Side-chain replacements in a nanobody against coatomer subunit alpha

The target was coatomer subunit alpha from Trametes pubescens, possibly a single domain of it: MSREYLLGVTLEIERRRVAQEEPDNVRRSLELAAYFTSCRLQPAHLQIALRSAIGVFAKANNHATAAKFARRLLELNPDPKIVAQARQRIAAGDRNPRNAVEIDYDEFTEFEVCGASFTPIYKGSPAVRCPYTDAAYLPRYKGQLDPLTELTEIGASSAGLPAPRS

The starting nanobody, numbered sequentially along its chain: QVQLVESGGGLVQAGGSLRLSCVVSGSIPSGYTMGWYRQAPGKQRELVAAITNAGITSYVDSVKGRFTISKDNAKKTVYLQMNSLKPEDTADYFCNLDDFDNPYREVWGQGTQVTVSS

This is the structural model for those sequences.
Amino acid sequence: MSREYLLGVTLEIERRRVAQEEPDNVRRSLELAAYFTSCRLQPAHLQIALRSAIGVFAKANNHATAAKFARRLLELNPDPKIVAQARQRIAAGDRNPRNAVEIDYDEFTEFEVCGASFTPIYKGSPAVRCPYTDAAYLPRYKGQLDPLTELTEIGASSAGLPAPRS
Amino acid sequence: QVQLVESGGGLVQAGGSLRLSCVVSGSIPSGYTMGWYRQAPGKQRELVAAITNAGITSYVDSVKGRFTISKDNAKKTVYLQMNSLKPEDTADYFCNLDDFDNPYREVWGQGTQVTVSS
């Protein structure tokens, strides 16, 4: 399994856990859904991530951002039945271009998702990496076991390892 | 959980009409698209018509003006009214429910055969 997909799957599992176990933590559910759309996914899986994000954002009355996800979805040339729903969500955002819930998601700044906290590490902020997965982590996780592999140490030297992939 | 049961297929002469019904059992998601697909022997399955929870419809060009998709929310039923039927419309017709907000939850019916004789 690709290491990019390990992060994406883990994010989606955590989002479902939060929705079930922390139902009043709407902000966190929105953040996890948005971060899933930022993973390096194949187009078919990116459509899944975008549809999930549109759903949770619309339910939270974050219609402006839901519409932006719907526009990204249309750019992937989805099945015609998906186009109809995406256009409906864009129209909803045009009628009410507001976001009711404030979240930590700056779509204009490049970021990677911390593999342990599932929070954004924006470009220019300090990060450490797992040498095997090339996953990014906040510096406070240096020395801990990489939760994606459960075998490797975050921030360990990569000397003598194969070249990492992004 | 969600099940779809189609009915209304059969044999009809060219120029005739049929009405397909798709009854939904179980919990209907709030952000759905339901549709009718068809598949002739040796052909790929194709979308015929779709309707969203908000009533927005779409049709493939070959059926525009002849087919109408509609829904009855109280009966949890989606209909395909097929008029001016042609032998080219002969196929198995399948009802589909796509939960837009939960893309892992797509549901298909078993299908109903439509045969249009010349």
């Amino acid at each position: 399994m690709s290491r990019e997909y390990l992060l994406g799957v883990t994010l989606e599992i955590e989002r479902r856990r939060v929705a079930q176990e922390e139902p009043d933590n709407v902000r966190r559910s929105l953040e996890l859904a948005a971060y899933f759309t930022s993973c390096r996914l194949q187009p078919a899986h990116l459509q899944i991530a975008l549809r999930s994000a549109i759903g949770v954002f619309a339910k939270a009355n974050n219609h402006a951002t839901a519409a932006k996800f719907a526009r990204r979805l249309l750019e992937l040339n989805p099945d015609p039945k998906i186009v109809a729903q995406a256009r409906q969500r864009i129209a909803a955002g045009d009628r009410n271009p507001r976001n009711a819930v404030e979240i930590d998601y700056d779509e204009f700044t490049e970021f990677e998702v911390c593999g342990a906290s599932f929070t954004p590490i924006y470009k220019g902020s300090p990060a450490v990496r797992c040498p095997y997965t090339d996953a990014a982590y906040l510096p406070r996780y240096k020395g801990q076991l990489d939760p994606l592999t459960e075998l490797t140490e975050i921030g360990a030297s990569s000397a003598g390892l194969p070249a990492p992939r992004s | 959980q969600v099940q779809l049961v189609e009915s209304g297929g059969g044999l009809v002469q060219a120029g005739g009409s049929l009405r397909l019904s798709c009854v939904v059992s179980g919990s209907i998601p709030s952000g759905y698209t339901m549709g009718w697909y068809r598949q002739a022997p040796g052909k790929q399955r194709e979308l015929v018509a779709a309707i969203t929870n908000a009533g927005i419809t779409s049709y493939v060009d070959s059926v525009k003006g002849r087919f109408t998709i509609s829904k009855d929310n109280a009966k949890k039923t989606v209909y395909l009214q097929m008029n001016s039927l042609k032998p080219e419309d002969t196929a198995d017709y399948f009802c589909n429910l796509d939960d837009f907000d939960n893309p892992y939850r797509e549901v298909w019916g078993q299908g109903t055969q439509v045969t249009v004789s010349s």

All structures and changes in binding described here were computed, and none was measured.

Step 1 made the replacements A54D in CDR2, where alanine grazed target Q88, and N96P in CDR3, where asparagine hydrogen-bonded to target K81. Binding was predicted to weaken, so the starting design remained the reference. No reliable pose emerged. Proline cannot make the asparagine's bond and may have distorted the loop, but the aspartate could also have contributed.

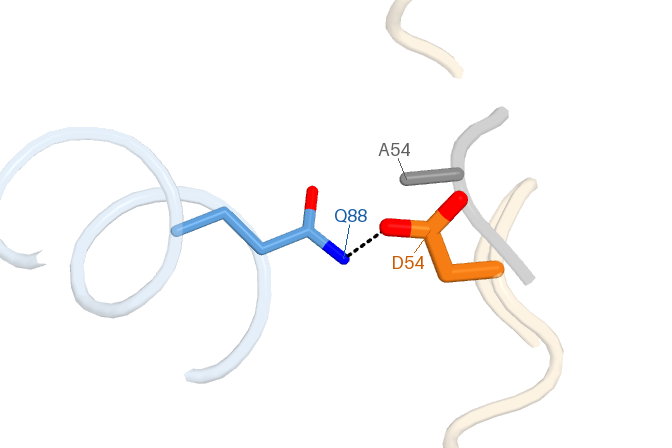
A54D beside target Q88, with the old side chain gray, the new one orange and target residues blue. The close-ups each come from a single predicted structure, whose polar contacts are dashed; the text goes by what most predictions agree on, which may be fewer bonds.

Step 2 combined T33I in CDR1 with Y104R in CDR3. The threonine had rested on target K81 and hydrogen-bonded to Q85, while the tyrosine lay against target R16 and I48. Modelled binding was roughly maintained, and the reference stood. Isoleucine traded the hydrogen bond for packing against target K81, I82 and Q85, and arginine only brushed I48. New contacts from binder N53 and A54 to target Q88 may have offset the losses.

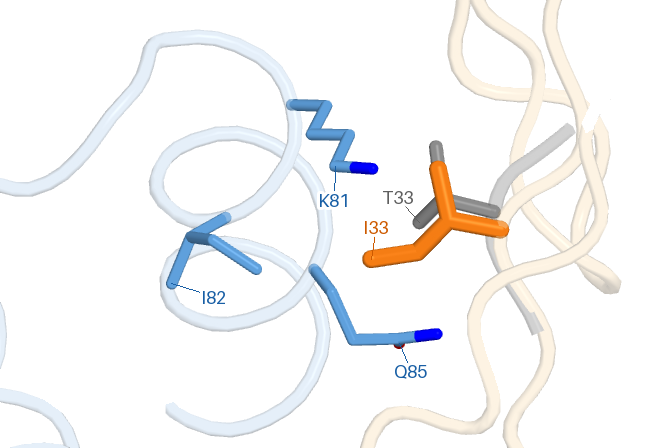
T33I with target K81, I82 and Q85.

Step 3 tried T33L at that same threonine, along with F100Y in CDR3, where phenylalanine nestled among target R51, I54, L73, I82, Q85 and R89. There was reason to expect much weaker binding, and both were dropped. The model found no dependable pose. A hydroxyl may have been hard to bury in that partly hydrophobic pocket, though leucine also removed a hydrogen-bonding group.

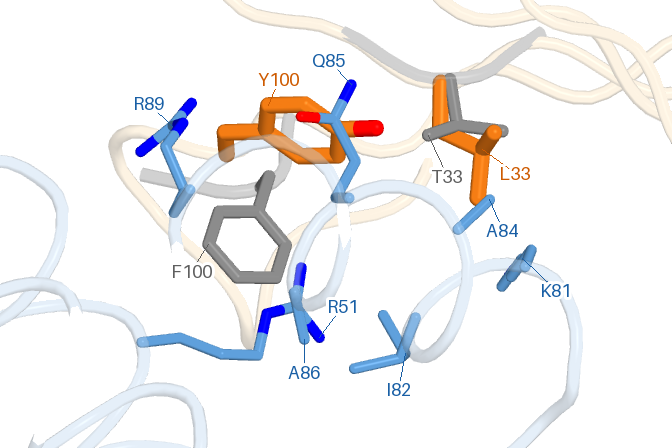
F100Y and T33L laid onto the earlier pose, near target R51, K81, Q85 and R89.

Step 4 paired I56W in CDR2, where isoleucine touched target Q88, with F100M at the pocket-filling phenylalanine. The prediction placed this pair above the reference, and it became the new reference. The pose shifted: tryptophan spread over target R87, Q88 and A91, while methionine lay against only Q85 and R89. Binder N53 and A54 gained hydrogen bonds to target Q88, and binder D98 lost its salt bridge to target R51. Broader coverage of the helix around Q88 plausibly outweighed leaving the pocket, although neither replacement was tested alone.

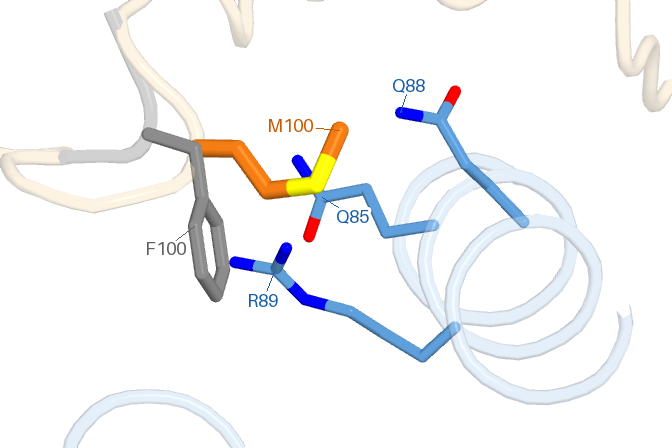
F100M with target Q85, Q88 and R89, the old binder laid onto the new pose.

Step 5 applied W56I and M100Y to those two new contact residues. Together they shifted predicted binding sharply for the worse, left no credible pose and were discarded. This variant was simply the starting design with tyrosine at position 100, which implicated the added hydroxyl here and probably in step 3.

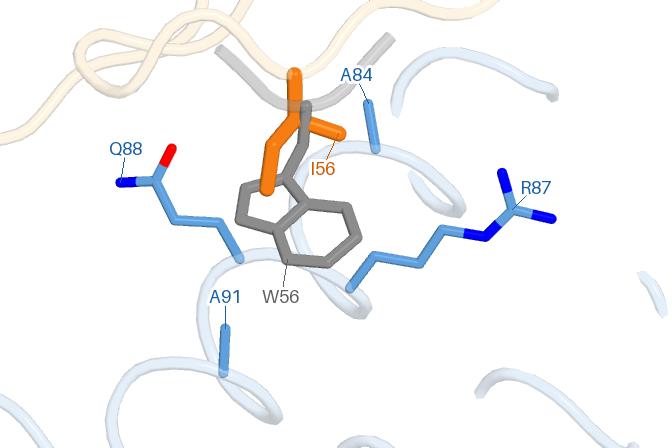
W56I with target A84, R87, Q88 and A91.

Step 6 introduced S58R in CDR2 and D101K in CDR3. The serine had touched target P80 and A84 and hydrogen-bonded to the P80 backbone, and the aspartate had met target K59 and formed a salt bridge with R89. Binding was expected to weaken greatly, so the reference held. No pose was convincing, perhaps because two new positive charges faced an already basic surface.

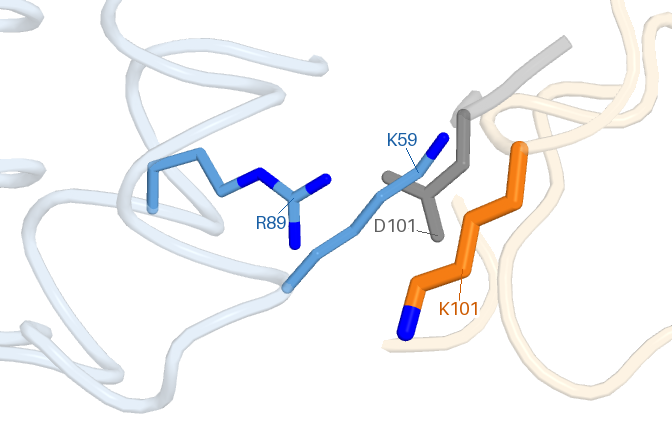
D101K laid onto the earlier pose, with target K59 and R89.

Step 7 combined A54L, where alanine packed against target Q88 and bonded to it through the backbone, with W56I at the tryptophan covering target R87, Q88 and A91. Computed binding was reduced, and neither was kept. Leucine still touched Q88 without the hydrogen bond, and isoleucine reached A84, R87 and Q88 but not A91. Either loss could have mattered.

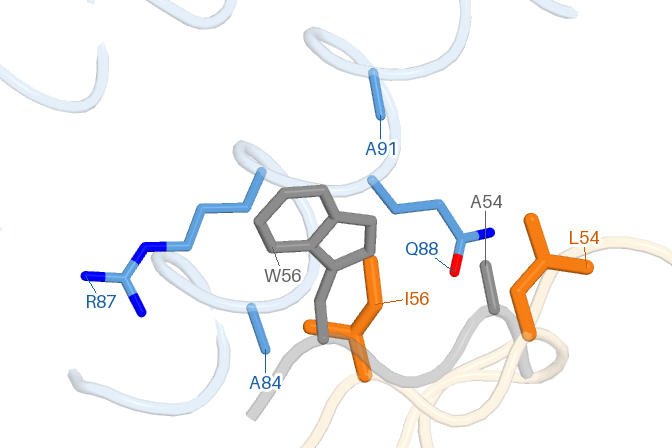
W56I and A54L with target A84, R87, Q88 and A91.

Step 8 made N53S, at an asparagine hydrogen-bonded to target Q88, and M100D, at the methionine lying on target Q85 and R89. The model pointed to far weaker binding, leaving the reference in place. It offered no trustworthy pose. Short, charged aspartate was probably a poor substitute for methionine's nonpolar packing, even beside an arginine.

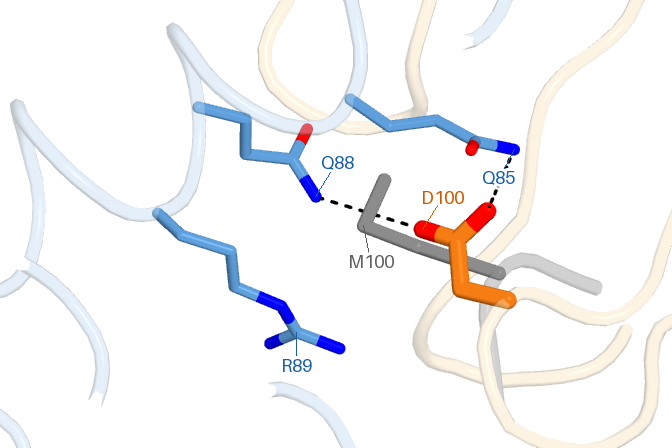
M100D with target Q85, Q88 and R89.

Step 9 brought N96S and D98E to CDR3, where both old residues engaged target K81, by a hydrogen bond and a salt bridge respectively. The pair was predicted to bind better than the reference and was carried forward. Serine made no lasting contact, but glutamate bridged target R51 and K81 and hydrogen-bonded to Q85. Its extra methylene likely supplied the reach, though the serine's share was not separated.

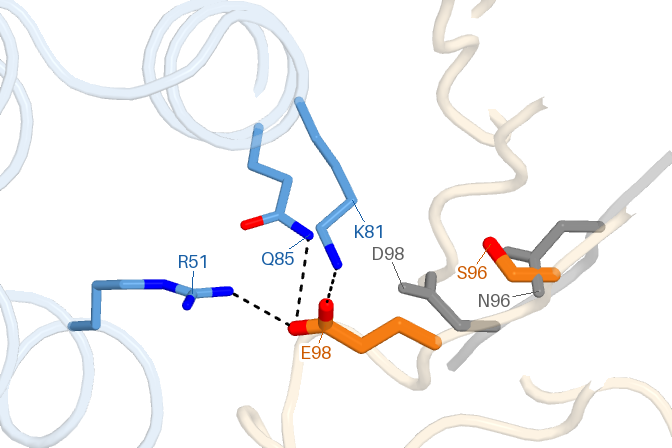
D98E and N96S with target R51, K81 and Q85.

Step 10 tried S58Y, at the serine bonded to the backbone of target P80, and N102E, at a CDR3 residue with no persistent contact. Modelled binding shifted unfavorably, and both were set aside. Tyrosine still lay against P80 but gave up the hydrogen bond with no new partner in return, a possible cause. The glutamate found no partner either.

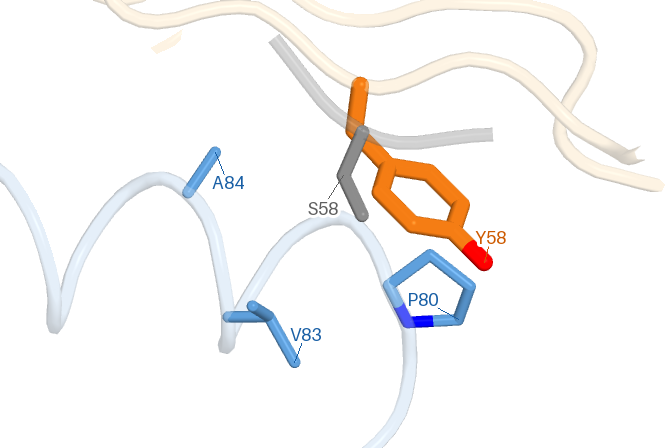
S58Y with target P80, V83 and A84.

Step 11 joined G31I, at a CDR1 glycine with no regular target contact, to S58E at that same serine. Binding was expected to strengthen, and this became the reference. Glutamate also gave up the backbone bond, but it lay along target P80, V83 and A84 and formed a salt bridge with R87. That seemed the likelier source of the gain, since isoleucine only skimmed target Q88 and R89.

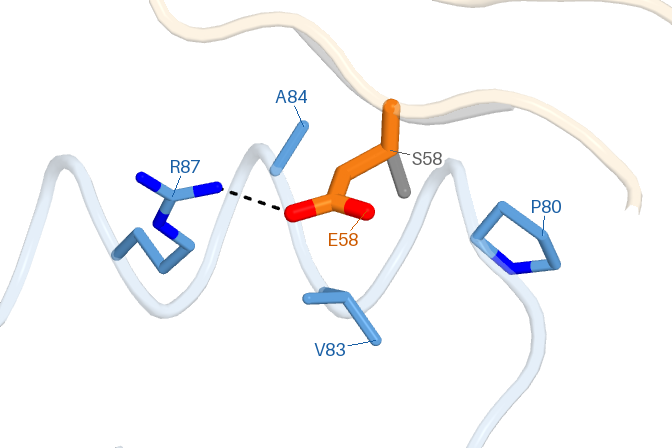
S58E with target P80, V83, A84 and R87.

Step 12 made T52I and Y59I in CDR2. The threonine had touched target A84 and hydrogen-bonded to Q88, whereas the tyrosine hardly reached target P80. Predicted binding was greatly reduced, and the reference was retained. No stable placement emerged, perhaps because isoleucine at 52 added bulk and removed a bonding hydroxyl.

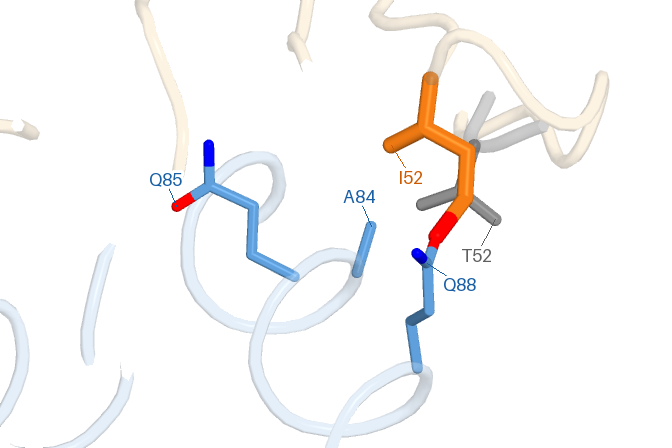
T52I with target A84, Q85 and Q88.

Step 13 applied W56T and E58T to the two residues flanking target R87. There was reason to expect far weaker binding, and neither was adopted. The pose became uncertain. Threonine was presumably too small to replace the ring and could not supply the glutamate's charge.

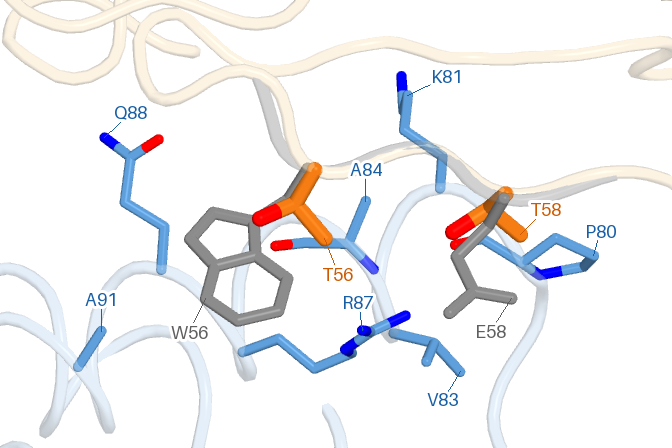
E58T and W56T laid onto the earlier pose, near target P80, A84, R87 and A91.

Step 14 revisited N53S, at the asparagine bonded to target Q88, with T57Y at a CDR2 threonine lacking consistent contact. The prediction put it about level with the reference, which stayed. Serine kept the bond to Q88, and tyrosine only grazed target A84 and R87. This tolerance suggested that M100D had been the main problem in step 8.

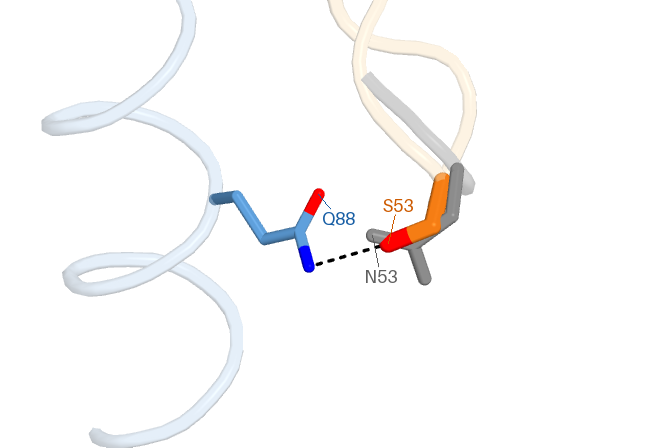
N53S with target Q88.

Step 15 paired Y59R, at the tyrosine just reaching target P80, with Y104H, at a tyrosine that no longer held any target contact. The pair left computed binding about where it was, and the reference was unchanged. Arginine scarcely met P80 and histidine engaged nothing, consistent with both positions being peripheral.

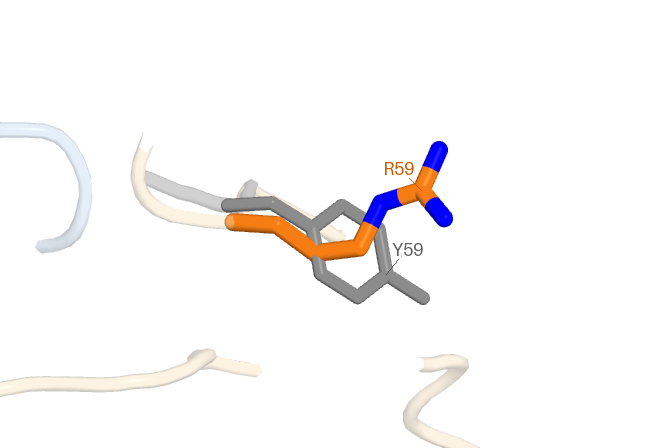
Y59R, with no target residue close enough to draw.

Step 16 made E58W and D101N, at the acids paired with target R87 and R89 respectively. Binding was expected to weaken severely, so both were rejected. No reliable pose remained. Removing two salt bridges was a plausible cause, possibly compounded by tryptophan's bulk.

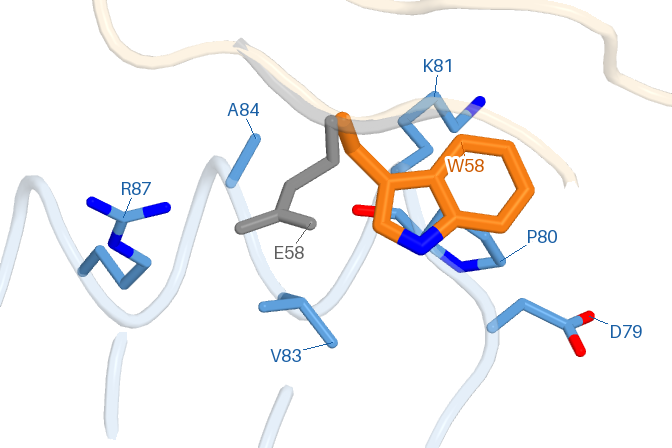
E58W laid onto the earlier pose, near target P80, V83, A84 and R87.

Step 17 combined A54P, at the alanine whose backbone bonded to target Q88, with E106D, at a CDR3 glutamate paired with target K81. Modelled binding was much reduced, and the reference stood. Aspartate kept the salt bridge, while proline touched Q88 without the hydrogen bond. Proline's lack of an amide hydrogen may have mattered, but the contacts hardly explained so large a drop.

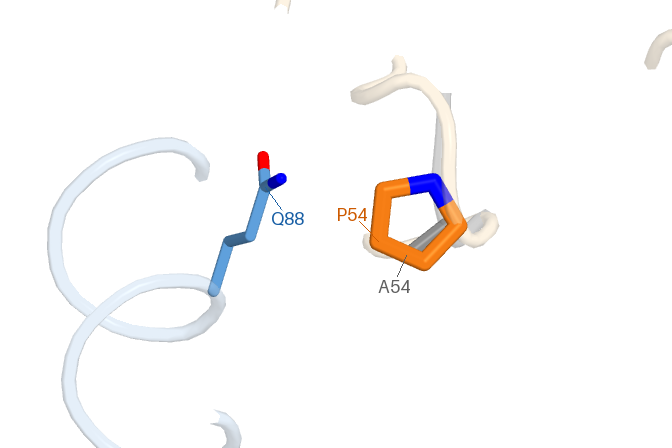
A54P with target Q88.

Step 18 tried A50L, at a CDR2 alanine lying against target K81, together with Y104H at the uninvolved tyrosine. The model indicated far weaker binding and gave no credible pose, so neither was kept. Because Y104H had been tolerated in step 15, leucine crowding target K81 was the likelier cause.

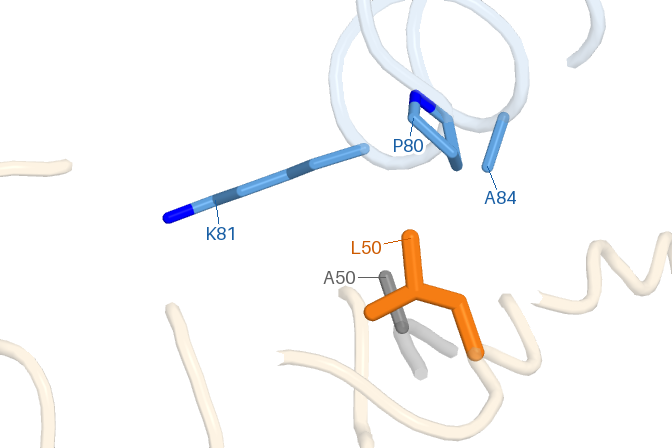
A50L with target P80, K81 and A84.

The best design was the step 11 reference, carrying G31I, I56W, S58E, N96S, D98E and F100M. It had a confidently modelled interface and was predicted to bind far better than the start: QVQLVESGGGLVQAGGSLRLSCVVSGSIPSIYTMGWYRQAPGKQRELVAAITNAGWTEYVDSVKGRFTISKDNAKKTVYLQMNSLKPEDTADYFCSLEDMDNPYREVWGQGTQVTVSS

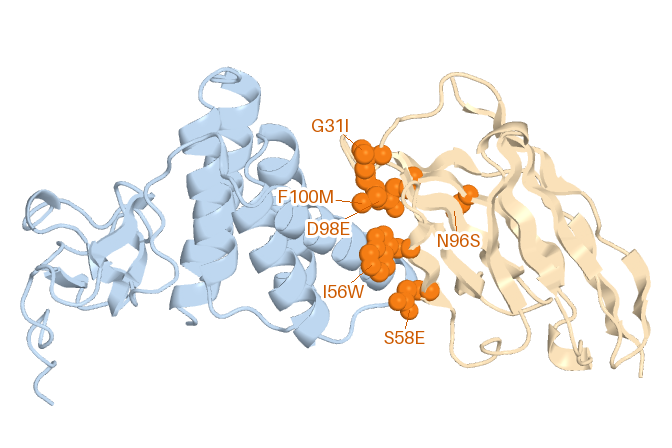
The final complex, target pale blue and binder pale orange, with side chains that differ from the start as orange spheres.

Overall, the predictions favored a binder that covered the target's basic, helical surface from P80 to A91 and met its charges with acids. Binder E58 paired with target R87, E98 with R51 and K81, D101 with R89, and E106 with K81. At 58 and 98, glutamate's length appeared useful. Binder positions 52 and 53 favored small polar side chains bonding to target Q88, supported by the backbone of A54. A broad ring at 56 and flexible, nonpolar methionine at 100 provided packing, while binder T33 and framework Y37 hydrogen-bonded to target Q85 and K81. Positions 57, 59 and 104 appeared tolerant.

The predictions disfavored tyrosine or aspartate at 100, anything larger than alanine at 50 or 54 among the residues tried, isoleucine at 52, a smaller residue at 56, and positive or uncharged residues at 58 and 101. Since replacements came in pairs, most of these preferences remained inferences.